# Changing a minibinder against ThiS, one mutant at a time

The target was the sulfur carrier protein ThiS from Thiotrichaceae.

Target sequence: MKRESIFRNLLSIMKVSINNSIKELDNPISVLRALESLGYKNITMLGVAVNQVFIPKDQWADTYLQENDQVDILNPISGG

Starting minibinder: SSEKLDEFREFLSQVAFYNSKRLIKILKKSGKIDEEQVKAAIDELVDSFAPYYMKKFGIPAEEVDEELRKEVKREVKKRLSKNGIFKFEDEEQ

Backbone model:
């Protein structure tokens, strides 16, 4: 892979930890759009923490993820 | 019926307690757990779970009012304290 291609990917794609699994997401992306992009279906029931800080649902659309953020998603209906 | 509502109230308290405990475990990893964040999380879990599970129990939305949800939130905090999961300073006053 060429150096320029790797650099371009770093500028347009970021890595975040989602429930201790590294995921590649568009940069920028809000918590709300990240949940949608990752295929979560019953998002109204989810709890979300970013870097061990609880993010209320009414803030998901305005909270943007950063490179290497640790996101914990609590899904009460299914394990995972 | 009032028996159905009592069953719903208890179920809601149990599921909100369990998931609040799971969330507190995550928040504790920071080493600086914020009581206001915990209270906000409990409020949101209860307020999110109530409309979902009321439909499962066949409870009319009118019976799952603000007072019922506040009662459940208080019960969840009480259970978290009683089980040594989190200590709320405003409950000592």
């Amino acid at each position: 892979m060429k150096r320029e291609s790797i650099f371009r990917n770093l500028l347009s794609i970021m890595k975040v930890s989602i429930n201790n699994s590294i995921k590649e997401l568009d940069n920028p992306i809000s918590v709300l759009r990240a949940l949608e992009s990752l295929g979560y279906k019953n998002i109204t029931m989810l709890g979300v923490a970013v870097n061990q800080v609880f993010i209320p649902k009414d803030q998901w659309a305005d909270t943007y993820l950063q490179e290497n953020d640790q996101v914990d998603i609590l899904n009460p209906i299914s394990g995972g | 019926s009032s028996e159905k509502l009592d069953e719903f109230r208890e179920f809601l308290s149990q599921v909100a307690f369990y998931n609040s405990k799971r969330l507190i475990k995550i928040l504790k990893k920071s080493g600086k757990i914020d009581e206001e964040q915990v209270k906000a999380a409990i409020d949101e879990l209860v307020d999110s779970f109530a409309p979902y599970y009321m439909k499962k129990f066949g409870i009319p939305a009118e019976e799952v009012d603000e007072e019922l949800r506040k009662e459940v939130k208080r019960e969840v905090k009480k259970r978290l304290s009683k089980n040594g999961i989190f200590k709320f300073e405003d409950e000592e006053q």

Every structure and every effect on binding described here was computed, and none was measured.

## 1. L to M at position 45

The first mutant changed L to M at position 45, in the binder's second helix, and its predicted affinity was higher than that of the starting design. Neither side chain kept a steady hold on the target. The difference appeared elsewhere, where the binder's I26 came to rest against target L74. Perhaps the more flexible methionine let the helices settle differently, but that is only an inference. This mutant became the current lead.

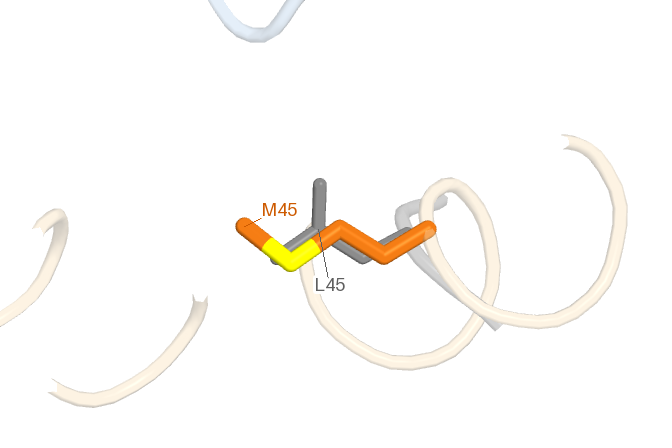
L to M at binder position 45, with no target residue near enough to draw; close-ups show the old side chain in gray, the new one in orange and target residues in blue. Here and below, any dashes link polar atoms that lie close in one sampled model; the text goes by what most predictions agree on, which may be fewer bonds.

## 2. F to M at position 49

Changing F to M at position 49, also in the second helix, was computed to be unfavorable. The phenylalanine had lain against both M45 and P76 of the target, whereas methionine reached only P76. The binder's N19 and R22 gained hydrogen bonds to the target backbone, and its Y18 met target I77, but I26 lost target L74 and Y52 lost target I77. A broad aromatic ring probably covered this nonpolar patch better than a slender chain could. The current lead kept F49.

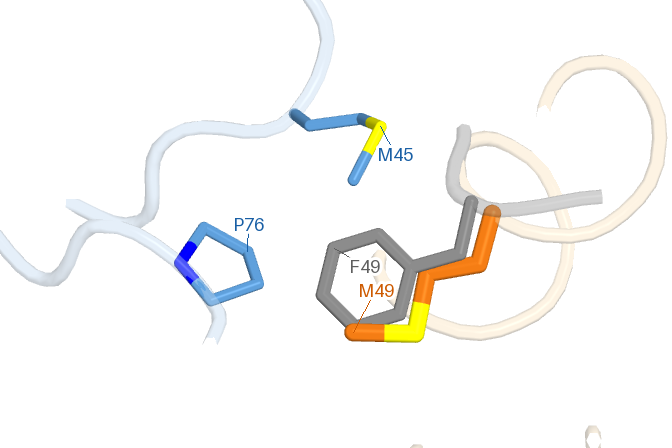
F to M at binder position 49, beside target M45 and P76.

## 3. V to E at position 15 and L to A at position 27

With V to E at position 15 and L to A at position 27, both in the first helix, the binder was expected to be much weaker. V15 had made no lasting contact with the target, while L27 had sat against target V53 and F54. The mutant could not be placed reliably on the target, so there were no new contacts to examine. Trimming away a hydrophobic contact was a plausible cause, although the added charge could also have mattered. Both changes were dropped.

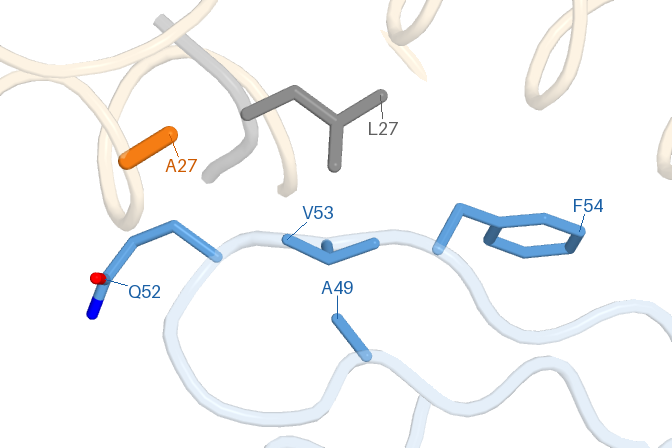
L to A at binder position 27, with target A49, Q52, V53 and F54.

## 4. R to Q at position 22 and K to L at position 29

Next came R to Q at position 22 and K to L at position 29, a first-helix pair predicted to diminish binding sharply. The long arginine side chain had leaned on target L74, which the shorter glutamine only grazed. At position 29, lysine and leucine alike just brushed target Q52. Farther away, the binder's Y52 lost its contact with target I77. Poorer coverage of L74 may have contributed, but the mutant also removed two positive charges, and these effects could not be separated. The current lead stood.

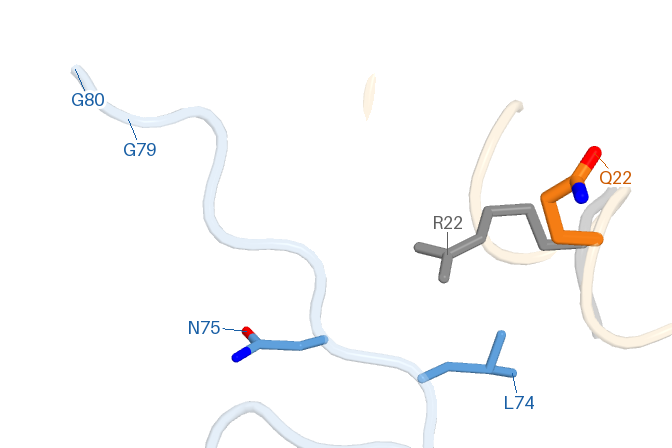
R to Q at binder position 22, near target L74, N75, G79 and G80.

## 5. I to F at position 26 and A to E at position 40

Predicted affinity was far lower when I to F at position 26 was combined with A to E at position 40. In the first helix, I26 had nestled against target Q52, D72 and L74. In the second, A40 had lain at the very edge of target F54. No dependable bound arrangement emerged for the mutant. A bulky ring might have crowded the first site, or a carboxylate might have been ill suited to the hydrophobic surroundings of the second. Neither change was kept.

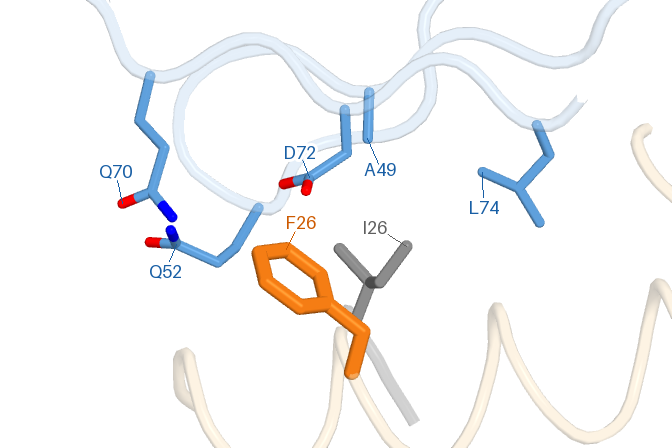
I to F at binder position 26, with the mutant laid onto the earlier design's pose near target Q52, D72 and L74.

## 6. Y to N at position 52

Y to N at position 52, in the second helix, left predicted affinity about the same. Tyrosine had touched target M45 and I77, and asparagine retained only M45. The binder's S48 also lost its hydrogen bonds to target K57 and the backbone of target T44. Meanwhile, the first helix engaged the target's tail: binder V15 met S78, binder Y18 met I77, and binder N19 hydrogen-bonded to the I77 backbone. Gains and losses may have roughly canceled, and the current lead kept its tyrosine.

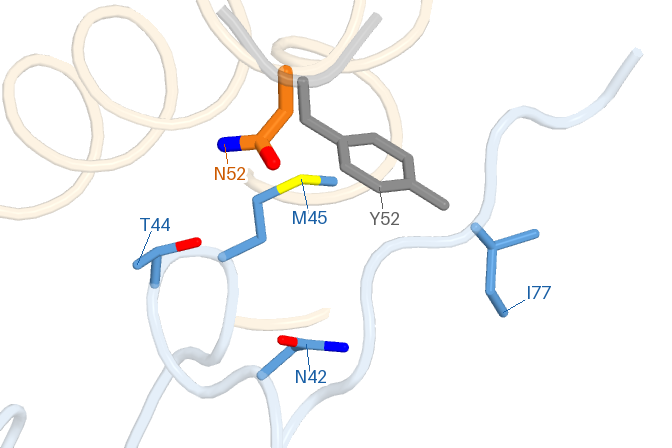
Y to N at binder position 52, with target N42, T44, M45 and I77.

## 7. Y to H at position 52

A change from Y to H at position 52 was computed to be essentially neutral. Like asparagine, histidine stayed against target M45 and let go of I77. The binder's V15 reached target S78, and its N19 and R22 hydrogen-bonded to the backbones of target I77 and N75, while the salt bridge from binder E44 to target K57 disappeared. Position 52 seemed able to accept a smaller polar side chain, with other contacts compensating. The current lead did not change.

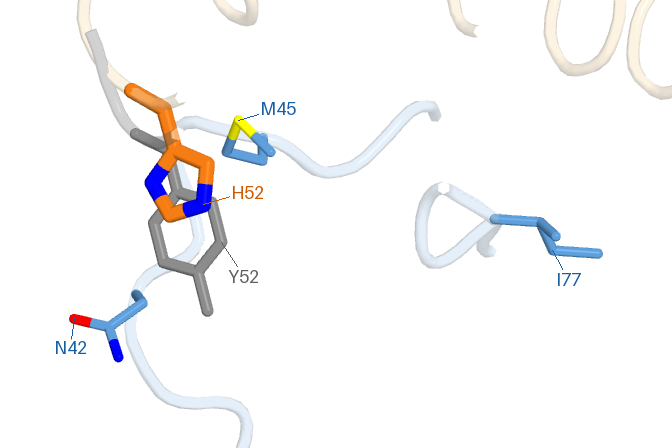
Y to H at binder position 52, with target N42, M45 and I77.

## 8. K to Y at position 29

The mutant carrying K to Y at position 29 was expected to be a far weaker binder. Lysine had made only a glancing contact with target Q52, and tyrosine made no consistent contact at all. So small a difference does not explain so large an effect. The lysine may have mattered through its charge or through the stability of the first helix. It stayed, and its sensitivity was a reason not to blame position 22 alone for mutant 4.

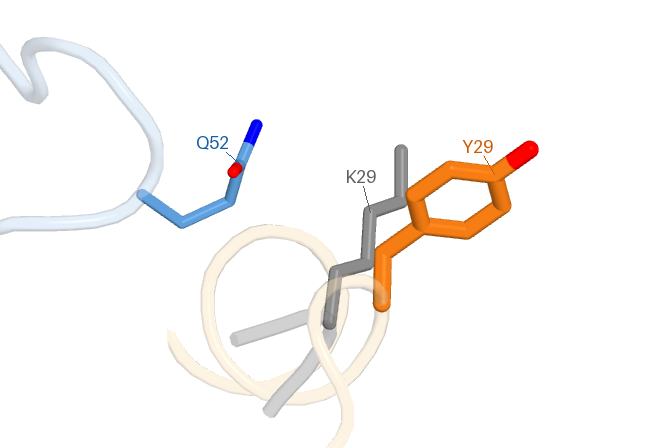
K to Y at binder position 29, beside target Q52.

## 9. S to A at position 20 and E to Q at position 44

Together, S to A at position 20 and E to Q at position 44 were predicted to boost binding. Position 20, in the first helix, had no regular contact with the target in either form, though alanine generally favors a helix. In the second helix, E44 had rested against target K57, forming a salt bridge to its side chain and a hydrogen bond to its backbone.

Glutamine gave up the salt bridge and preserved the rest, while adding a hydrogen bond to the backbone of target L46 and a contact with target F54. An amide can donate as well as accept hydrogen bonds, which may have suited this stretch of exposed backbone. Neither change was tested alone, so the credit belonged to the pair, and both entered the current lead.

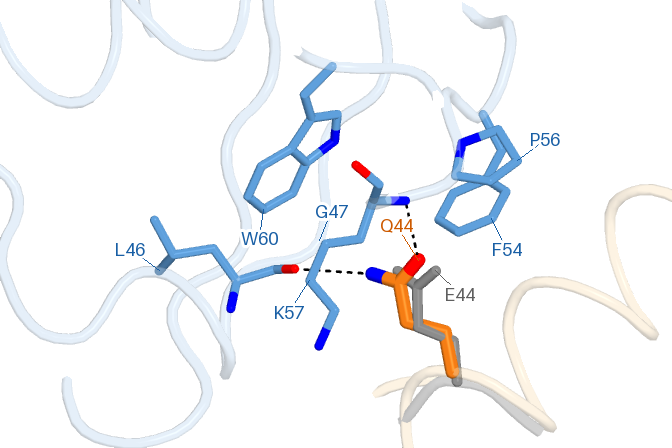
E to Q at binder position 44, among target L46, G47, F54, P56, K57 and W60.

## 10. S to I at position 13

S to I at position 13 made no appreciable difference to predicted affinity. This first-helix position had no steady contact with the target before or after, so the added hydrophobic bulk apparently had nothing there to cover. The change was not carried forward.

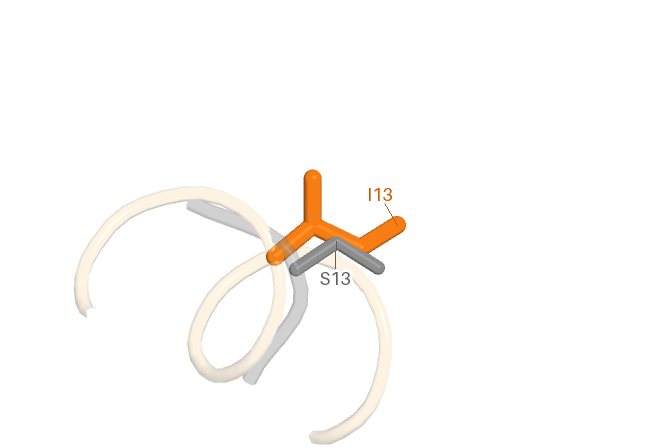
S to I at binder position 13, with no target residue close enough to be drawn.

## 11. Y to L at position 53

Changing Y to L at position 53, in the second helix, was computed to be strongly unfavorable. Tyrosine had skimmed target M45, P76 and I77, and leucine held on to none of them. A new hydrogen bond from binder R22 to the backbone of target N75 did not make up the difference. Light as its contacts were, the ring may have closed off the edge of this patch or supported neighboring binder side chains. Y53 remained.

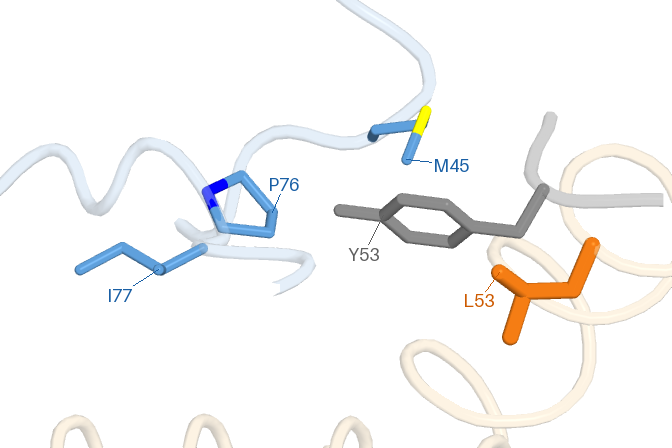
Y to L at binder position 53, near target M45, P76 and I77.

## 12. Y to N at position 52

Y to N at position 52 returned, now in a current lead containing A20 and Q44, and predicted affinity was again little changed. As before, asparagine kept target M45 and lost I77, and binder S48 gave up its hydrogen bonds to target T44 and K57. Binder V15, Y18 and N19 once more engaged target I77 and S78. The same trade thus appeared in both backgrounds, and tyrosine was retained.

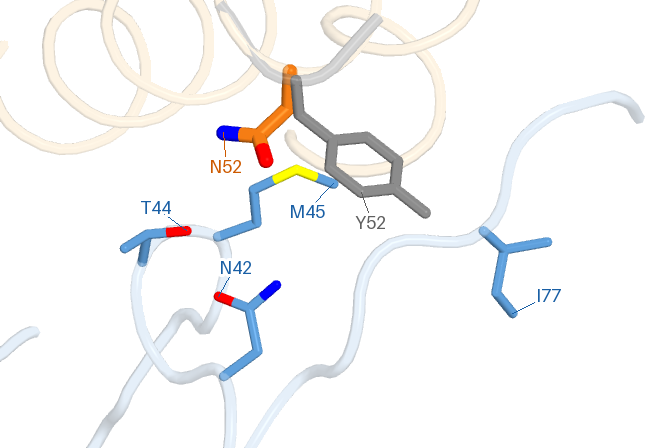
Y to N at binder position 52 in the later background, with target N42, T44, M45 and I77.

## 13. L to R at position 23 and K to N at position 29

L to R at position 23 and K to N at position 29 were together predicted to diminish binding greatly. L23 had fitted against both F54 and L74 of the target, and K29 had only brushed target Q52. The mutant's placement on the target was too uncertain to yield contacts. Burying arginine between hydrophobic side chains would probably be costly, but replacing K29 had already been very unfavorable by itself, so either change could have been responsible. Both were discarded.

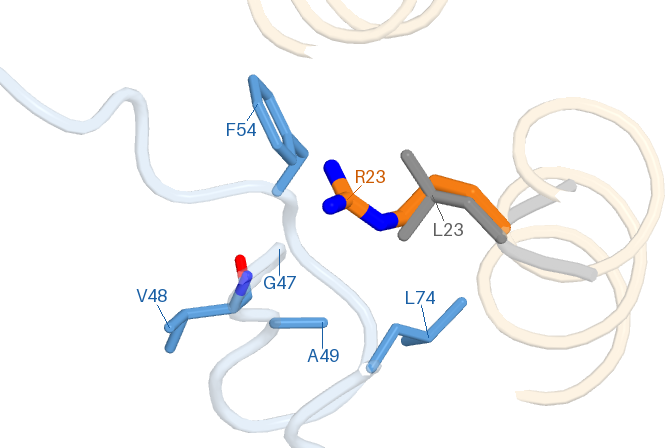
L to R at binder position 23, with the mutant laid onto the earlier design's pose near target G47, V48, A49, F54 and L74.

## 14. Y to A at position 53

For Y to A at position 53, predicted affinity was much lower. Alanine lost the tyrosine's light contacts with target M45, P76 and I77, and the binder's neighboring Y52 also came away from M45 and I77. New contacts from binder V15, Y18 and N19 to the target's tail were not enough to offset this. Taken with the leucine mutant, the result suggested that this position needed tyrosine's reach or shape, which neither aliphatic side chain supplied. The current lead stood.

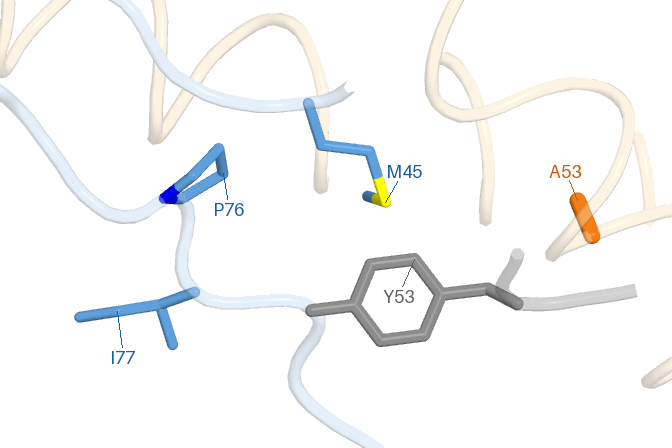
Y to A at binder position 53, near target M45, P76 and I77.

## 15. L to E at position 27

L to E at position 27 gave a mutant expected to be a much weaker binder. Leucine had covered target Q52, V53 and F54, and with glutamate no trustworthy complex was predicted. Here the change stood alone, so the effect could be assigned to position 27. Along with the alanine in mutant 3, it suggested a need for a sizable nonpolar side chain at this spot. L27 stayed.

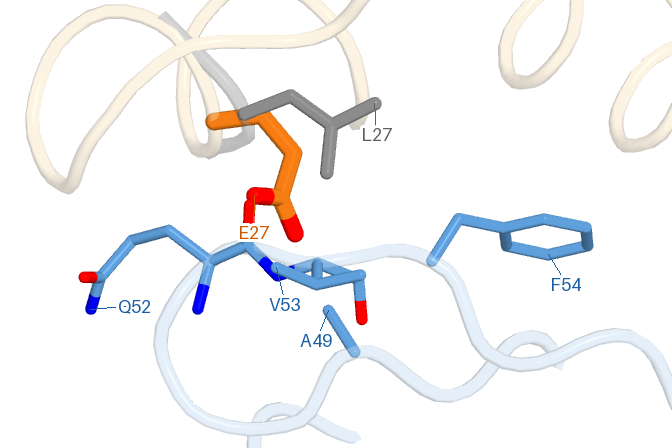
L to E at binder position 27, with the mutant laid onto the earlier design's pose near target A49, Q52, V53 and F54.

## 16. S to G at position 30 and F to Y at position 49

The combination of S to G at position 30 and F to Y at position 49 was computed to be favorable. In the first helix, serine had rested against target Q52, which glycine only grazed. Tyrosine preserved the contacts with target M45 and P76, consistent with a preference for an aromatic ring at position 49. Elsewhere, binder Q44 lost target F54, and binder S48 lost its hydrogen bond to target K57. These contacts do not account for the gain, and neither change could be credited alone. The pair was carried forward.

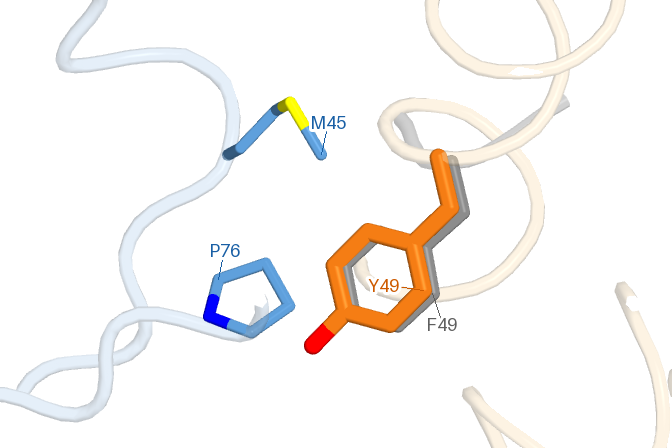
F to Y at binder position 49, beside target M45 and P76.

## What this target wants from a binder

Mutant 16 was the best design overall, with a confidently modelled interface and a predicted affinity far higher than at the start. It carried A20, G30, Q44, M45 and Y49.

Final minibinder: SSEKLDEFREFLSQVAFYNAKRLIKILKKGGKIDEEQVKAAIDQMVDSYAPYYMKKFGIPAEEVDEELRKEVKREVKKRLSKNGIFKFEDEEQ

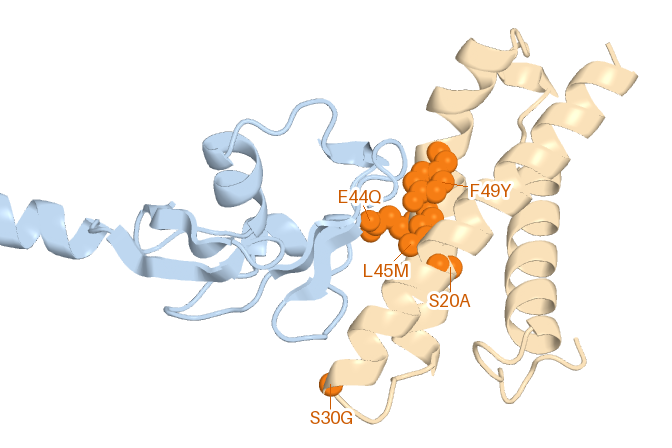
The whole final complex, with the target in pale blue, the binder in pale orange and the side chains that differ from the start as orange spheres.

On the first helix, the predictions favored aliphatic side chains at binder positions 23, 26 and 27, covering the target surface around V53, F54 and L74, with the long R22 alongside L74. The evidence was clearest for L27, since the others were changed only in pairs.

On the second helix, they favored aromatic rings at binder positions 49 and 53, by target M45 and P76, while position 52 tolerated asparagine or histidine. Amides served the target's exposed backbone, with binder Q37 hydrogen-bonding to F54 and binder Q44 to L46 and K57. The salt bridge to K57 appeared dispensable.

The predictions argued against putting charge into the hydrophobic center, exchanging the rings at 49 and 53 for nonaromatic side chains, and replacing K29. Both K29 and Y53 were sensitive despite their faint contacts, so a light touch on this target did not mean that a binder position was free to change.